Side-chain substitutions in a minibinder against a Streptomyces hydrolase

Target, a Streptomyces hydrolase or one domain of it: MSRLALFDLDGTLADRQSALSDAVTGLCRSLALSTDAEQWLRTELADRATAGDFVRLREAFGLEVAAAELWREYVDLMAAAVTCRPEVLEGLARLRAAAWTIGVITNGAGDIQRAKLAGTGLADLVDGVAVSGDLEIRKPDLRLFELAATRCGVSLADGGWMVGDNPIGDIGGGHRAGLRTIWLRGRPWPDALSAAHHVVDDVTDAITILLAQTE

Starting minibinder, 94 residues: QYLTDTQIDLLRRVVIKIRRELRAKYRDAPASRPISQADLVELADLFFKVLAGELSVDDVDAEKYREAAFAAQRSGDSDDDVVEWAEMVMVAQQ

Here is the predicted structure of the unmutated complex.
Amino acid sequence: MSRLALFDLDGTLADRQSALSDAVTGLCRSLALSTDAEQWLRTELADRATAGDFVRLREAFGLEVAAAELWREYVDLMAAAVTCRPEVLEGLARLRAAAWTIGVITNGAGDIQRAKLAGTGLADLVDGVAVSGDLEIRKPDLRLFELAATRCGVSLADGGWMVGDNPIGDIGGGHRAGLRTIWLRGRPWPDALSAAHHVVDDVTDAITILLAQTE
Amino acid sequence: QYLTDTQIDLLRRVVIKIRRELRAKYRDAPASRPISQADLVELADLFFKVLAGELSVDDVDAEKYREAAFAAQRSGDSDDDVVEWAEMVMVAQQ
């Protein structure tokens, strides 16, 4: 019987925050952007980035470069800067060897999230990817979890696990999807949200929990 | 029912605008009180107006939402956290 494990990308499998700092620095150097523009980018992109942010950057600072070119350069810089630790990649490989079906479910733009998966080597280790930008459906909406399971070639009705760092999107969404949940602690937890099945400090601990499952 | 990425980006802009303007006006943001359900309802109402096109981001009066914004800041919430917490209220009101 195939087991399903869905993983969030940013803040779970990949270190977005370190990559963001490098990508903003690279973009500012490439475009000779001011200190004010650099601070603007660090503020506006702190939690996520979309192509629309670069329309706003262009307008705010009077840039002549087309917004789509700004976005493409940022996507390339993020994909080059984002990393997945070797022990996480090895852990995912061990899950696959143990007959787990592995999916990624992520909120973000389709192009940048897929570029991150390719740049980190994660793309070779996952069976399916659902990105909110594909259909304008985002976690915690059940439909994105259903899409992720379908792209993994399994049914959500057969159960599985959701691993992520976002209380509402990942854990709340996982609960609504009928999944068992593992939360990577750190973000504030809403009082009204039911507890995760497990709470860990690092995704490698989540992988250890999954490997310990019988069947 | 749940917000799209495009809608979330618009609401992030609202929260960023509010926090930027309040920071410029109030050098030290006071820790006043825990965020309440009433605060989240007030933010949800703002978000409904912005999504409906009844109020543009540029026309949002940050001072009107000062108390809710400061209460949210006390818990260490990011801009996305604030939007997501208010989204929970918006979904519940449907």
């Amino acid at each position: 019987m195939s087991r399903l494990a869905l993983f969030d990308l940013d803040g779970t499998l990949a270190d977005r925050q370190s990559a963001l700092s490098d990508a903003v620095t690279g973009l500012c150097r490439s475009l000779a952007l001011s200190t004010d523009a650099e601070q603007w980018l660090r503020t506006e992109l702190a939690d996520r980035a979309t192509a629309g942010d670069f329309v706003r950057l262009r307008e705010a600072f009077g840039l002549e470069v087309a917004a789509a070119e700004l976005w493409r350069e940022y996507v390339d810089l993020m994909a080059a800067a984002v990393t997945c630790r070797p022990e996480v990649l090895e852990g995912l490989a061990r899950l696959r060897a143990a007959a787990w079906t592995i999916g990624v479910i992520t909120n973000g733009a389709g192009d940048i999230q897929r570029a991150k998966l390719a740049g980190t080597g994660l793309a070779d280790l996952v069976d399916g990817v659902a990105v909110s930008g594909d259909l304008e459906i985002r976690k915690p909406d059940l439909r994105l979890f259903e899409l992720a399971a379908t792209r993994c070639g399994v049914s959500l009705a057969d159960g599985g696990w959701m691993v992520g760092d976002n209380p509402i999107g990942d854990i709340g969404g996982g609960h609504r999807a009928g999944l068992r949940t593992i939360w990577l602690r750190g973000r504030p937890w809403p009082d009204a949200l039911s507890a995760a099945h497990h709470v860990v400090d690092d995704v490698t601990d989540a992988i250890t929990i999954l490997l310990a499952q019988t069947e | 029912q749940y917000l799209t990425d495009t809608q979330i980006d618009l609401l992030r802009r609202v929260v960023i605008k509010i926090r930027r303007e309040l920071r410029a006006k109030y050098r030290d943001a006071p820790a006043s009180r825990p965020i309440s359900q009433a605060d989240l309802v007030e933010l949800a109402d703002l978000f409904f107006k912005v999504l409906a096109g009844e109020l543009s981001v540029d026309d949002v009066d940050a001072e009107k939402y000062r108390e809710a914004a400061f209460a949210a800041q006390r818990s260490g919430d990011s801009d996305d956290d604030v939007v997501e917490w208010a989204e929970m209220v918006m979904v519940a009101q449907q």

The site was largely charged. Binder helix 1 and the loop before it ran past target E44, R48, R56, E136 and R138, while the acidic residues of helix 4 faced target D47, R48, R138 and R187. Binder W85 and M88 covered a nonpolar patch formed by target I168, P188, W189 and P190.

All structures and outcomes described here were computed, and none was checked by experiment. Each step applied substitutions to the template, meaning the best binder design up to that point.

Step 1. D80L+E84R replaced two acids on helix 4. D80 had touched target D47 and formed a salt bridge with R48, while E84 had paired with target R48 and R138 and hydrogen-bonded to N166. The variant underperformed badly in silico and was discarded. It could not be placed reliably on the target, plausibly because it removed negative charge and added positive charge beside target arginines.

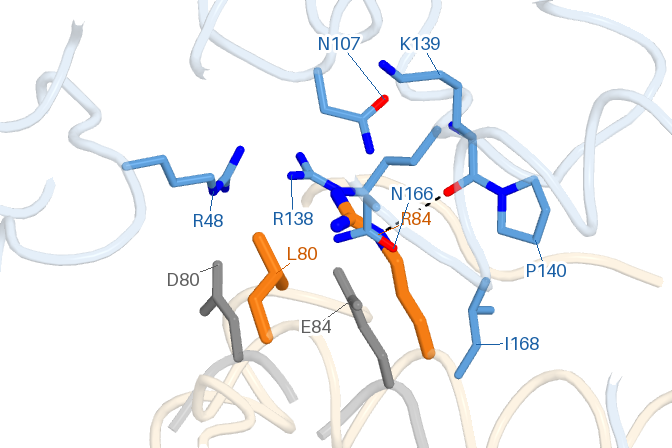
D80L+E84R near target R48, R138 and N166, with old side chains in gray, new ones in orange and target residues in blue. Here and below, any dashes link polar atoms that lie close in one sampled model; some don't hold up in repeat predictions, and the text doesn't count them.

Step 2. R13A+I16Y altered helix 1, where R13 had rested against the like-charged target R56, and I16 against target E44. The calculation strongly disfavored the pair, and the template stood. No dependable binding geometry emerged. Lost packing at position 13 or crowding by the tyrosine could have been responsible.

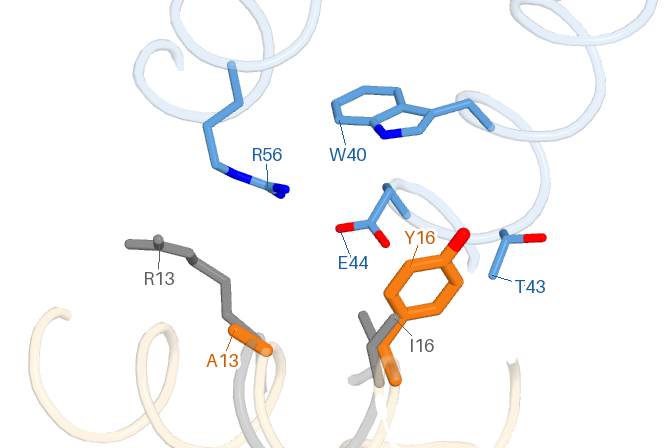
R13A+I16Y with target W40, T43, E44 and R56.

Step 3. In Y2H+R12A, the outgoing tyrosine had lain against target P140 and D141 and hydrogen-bonded to R176. The arginine had touched target R48 and bonded to the backbone of E44. These substitutions were predicted to impair binding severely and were dropped. The binder's position became uncertain, perhaps because the shorter side chains could not reach the same partners.

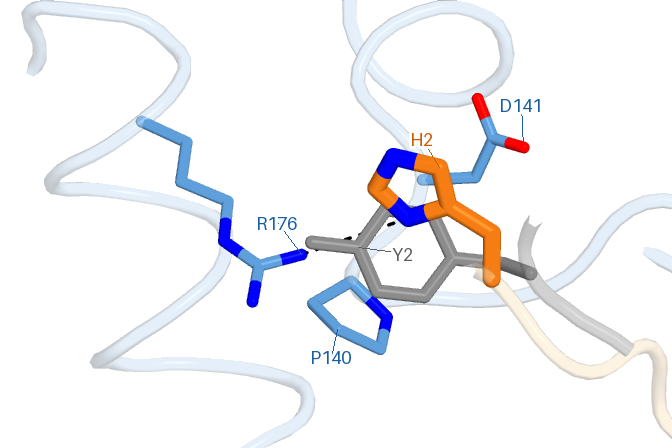
Y2H beside target P140, D141 and R176.

Step 4. I8F+E84F introduced two aromatic rings. I8 had contacted target R138, and E84 had bonded to target R48, R138 and N166. The modelled interface improved greatly, and this variant became the template. F8 lay against target R138, and F84 against target N166, I168 and G169. Binder D9 gained a salt bridge to target R48, binder R12 lost its like-charge approach to that residue, and binder E87 lost its bridge to target R138. A phenyl ring offers an arginine a broad face for packing and cation-π attraction, which may have helped, but this step did not separate the two substitutions.

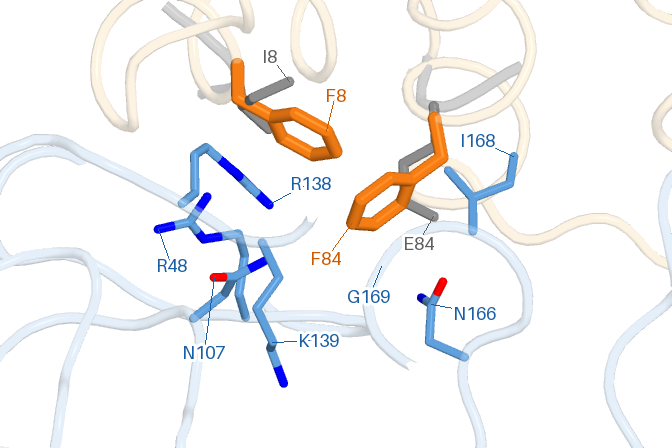
I8F+E84F among target R48, R138, N166, I168 and G169.

Step 5. T6W+D9E changed a threonine that had hydrogen-bonded to target E136 and an aspartate that had paired with target R48. The template far outperformed this variant in silico and was retained. The new contacts could not be established. Tryptophan lacks the threonine hydroxyl, and the longer glutamate may have fitted the salt bridge poorly despite conserving the charge.

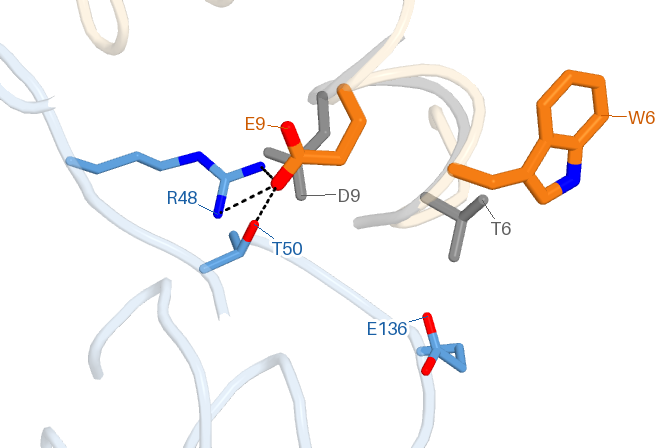
T6W+D9E with target R48, T50 and E136.

Step 6. Y2R+R12Y exchanged residue types between two positions. Y2 had contacted target P140, D141 and R176. R12, in this template, had bonded to the backbone of target T43 and E44, paired with D47 and touched R48. The exchange was heavily disfavored by the calculation and was not kept. It gave no trustworthy complex. An arginine near target R176 might have been repelled, and tyrosine could not supply the salt bridge at position 12.

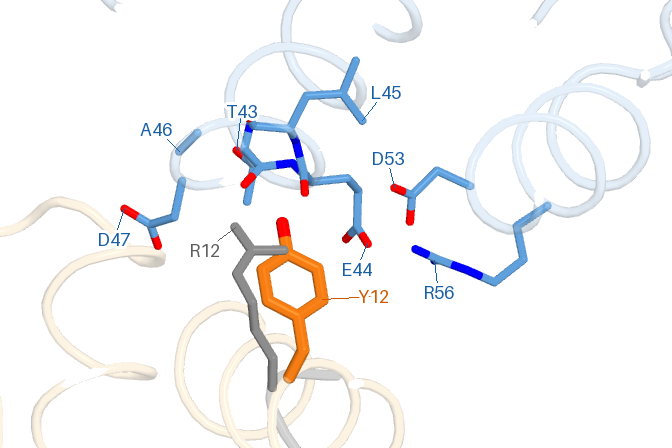
R12Y, superposed on the template's pose, near target T43, E44, D47 and R56.

Step 7. T4E+R13E put glutamates where T4 had touched target E136 and R13 had touched target R56. Predicted binding was greatly impaired, so the template stayed. The model settled on no clear arrangement. Although E13 offered a charge complementary to target R56, repulsion between E4 and target E136, or loss of the R13 packing, may have outweighed it.

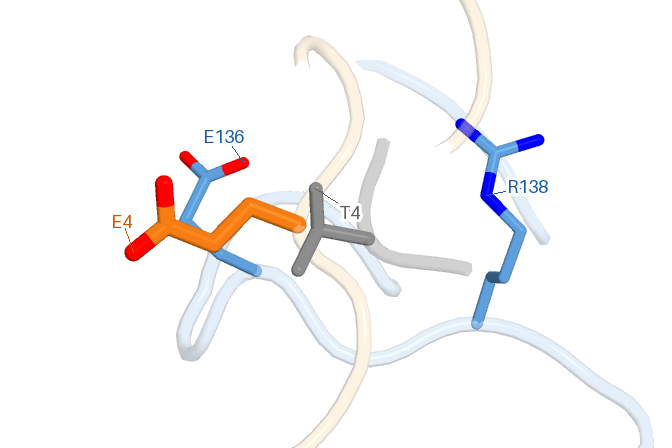
T4E beside target E136 and R138.

Step 8. R20M+D80L made two charged positions nonpolar. R20 had formed a salt bridge with target E44, and D80 had lain against target D47, bonding to it through the binder backbone. The modelled interface deteriorated sharply, and the variant was set aside. The binder shifted, bringing M20 against target T43, L80 against target R187, and F8 and R12 into new contacts with target R48. Binder D81 lost its bridge to target R187, and F84 left target N166. The new contacts probably did not repay the lost salt bridges.

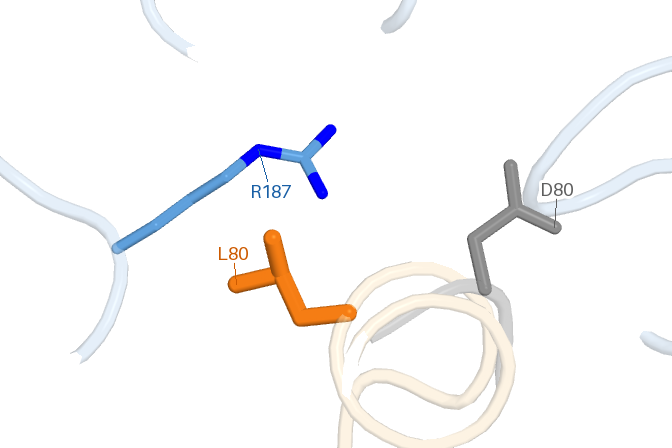
D80L and target R187, with the template superposed on the variant's pose.

Step 9. D5Y+D79Y replaced two aspartates. D5 had paired with target R48 and R138 and hydrogen-bonded to S132, G133 and E136, while the D79 backbone had bonded to target D47. The variant underperformed by a wide margin in silico and was not adopted. Its placement was unresolved. A bulky, neutral ring seemed ill suited to the polar network around position 5, though Y79 may also have contributed.

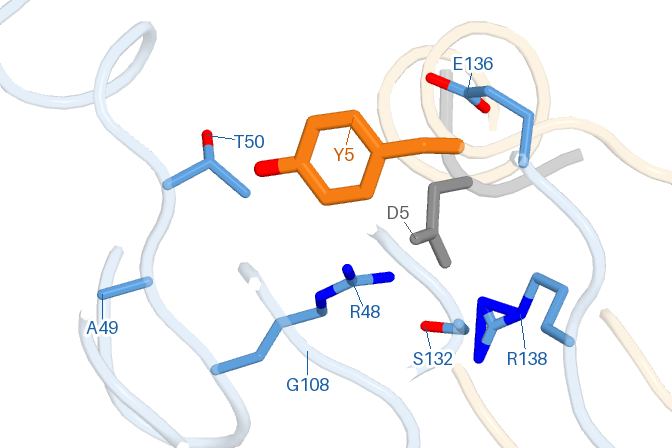
D5Y, overlaid on the template's pose, among target R48, S132, E136 and R138.

Step 10. D5L+F8W changed the same networked aspartate and enlarged the ring lying against target R138. The calculation strongly favored the template, which was kept. No reliable contacts could be read for the variant. As in step 9, removing a carboxylate from between target R48 and R138 was a likely cost, so tolerance for tryptophan at position 8 remained unknown.

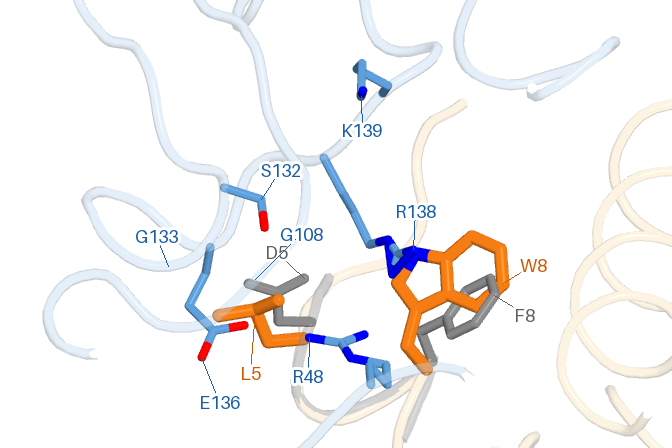
D5L+F8W, overlaid on the template's pose, with target R48, S132, G133 and R138.

Step 11. Q7E+F84E altered a glutamine with no consistent target contact and restored the original acid where F84 had touched target N166, I168 and G169. Predicted binding was essentially unchanged, and the template kept Q7 and F84. E7 likewise found no steady partner, while E84 hydrogen-bonded to target N166 and paired with R187. Binder R12 also came near the like-charged target R56. Polar bonds at position 84 apparently served about as well as aromatic packing, suggesting that the gain in step 4 owed more to F8.

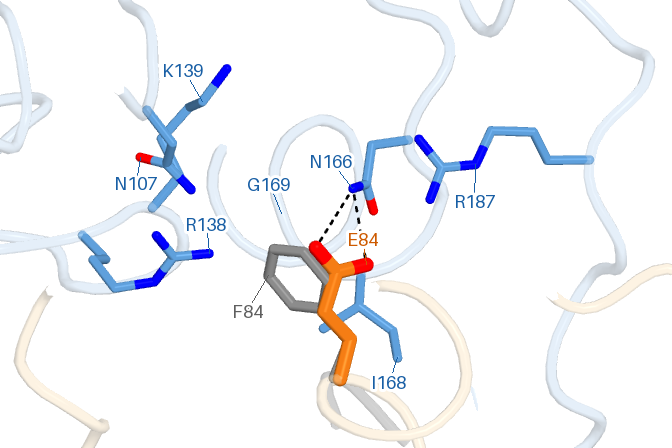
F84E near target R138, N166, I168 and R187.

Step 12. I16N+S78T changed an isoleucine resting on target E44 and a loop serine that had only grazed target D47 and R187. A large deterioration of the modelled interface followed, and neither substitution was retained. In a shifted complex, N16 made only faint contact with target T43 and E44. T78 hydrogen-bonded to target D47, but binder D80 lost its own backbone bond there. Weaker packing at position 16, the rearrangement around target D47, or both may have been the cause.

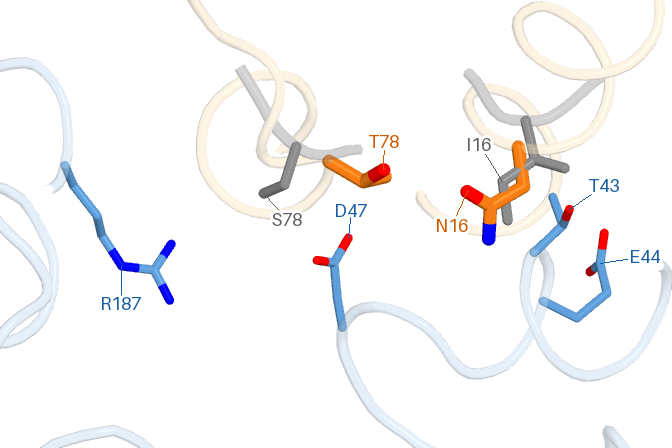
I16N+S78T with target T43, E44, D47 and R187.

Step 13. T4R+D80N made the binder more positive where T4 had touched target E136 and D80 had touched target D47. The pair was predicted to impair binding severely, leaving the template in place. No credible docked arrangement was found. Both changes looked electrostatically reasonable beside target acids, and the known contacts did not explain the result.

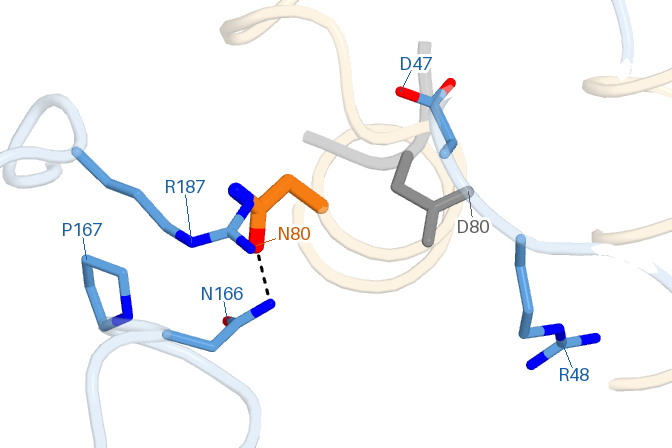
D80N near target D47, R48, N166 and R187.

Step 14. S75Q+E87R involved two lightly engaged residues: S75 on helix 3 had brushed target P188, and E87 on helix 4 had brushed target P140. In silico, the variant greatly underperformed and was dropped. Its orientation on the target was uncertain. Such slight contacts offered little explanation, although charge reversal at position 87 may have been unwelcome near target R138.

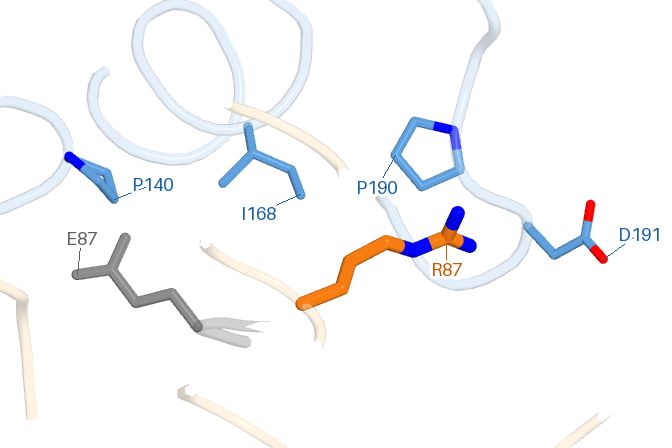
E87R with target P140, I168, P190 and D191.

Step 15. D77L+F84E replaced a loop aspartate that had scarcely reached target P188, along with the ring lying against target N166, I168 and G169. The variant far outperformed the template in silico and replaced it. L77 packed against target P188, E84 bonded to target N166 and R187, and F8 gained contact with target R48. Because F84E had been part of a neutral pair in step 11, L77 was the likelier source of the gain, though it was never tested alone. Leucine would be expected to suit a nonpolar proline ring better than aspartate does.

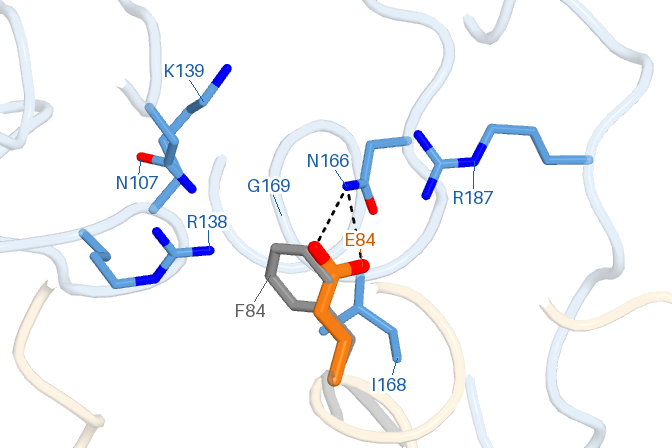
F84E among target N166, I168, G169 and R187.

The best design overall carried I8F+D77L, with position 84 back at its original glutamate, and it far outperformed the starting binder in silico.

Final sequence: QYLTDTQFDLLRRVVIKIRRELRAKYRDAPASRPISQADLVELADLFFKVLAGELSVDDVDAEKYREAAFAAQRSGLSDDDVVEWAEMVMVAQQ

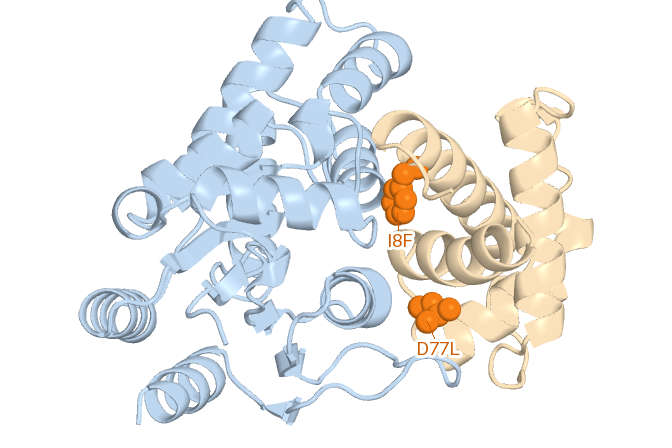
The whole final complex, with the target in pale blue, the binder in pale orange and the I8F+D77L side chains as orange spheres.

The predictions favored a binder that met this target's arginines with acids and an aromatic ring. D5 and F8 both engaged target R48 and R138, D9 paired with target R48, and D81 paired with target R187. The nonpolar patch around target I168, P188 and P190 was best matched by hydrophobic L77, W85 and M88. Position 84 accommodated either glutamate or phenylalanine. The favored designs also kept aromatic Y2 against target P140, small polar T4 and T6 at target E136, R12, I16 and R20 around target E44, and D79 and D80 beside target D47.

The calculation disfavored variants with bulky neutral residues at position 5, arginine at 84 or 87, or replacements for Y2, T4, R12 or I16. Variants that removed the apparent like-charge conflicts at R13 and D80 also fared poorly. Since substitutions always came in pairs, these cautions applied most firmly to the combinations tested.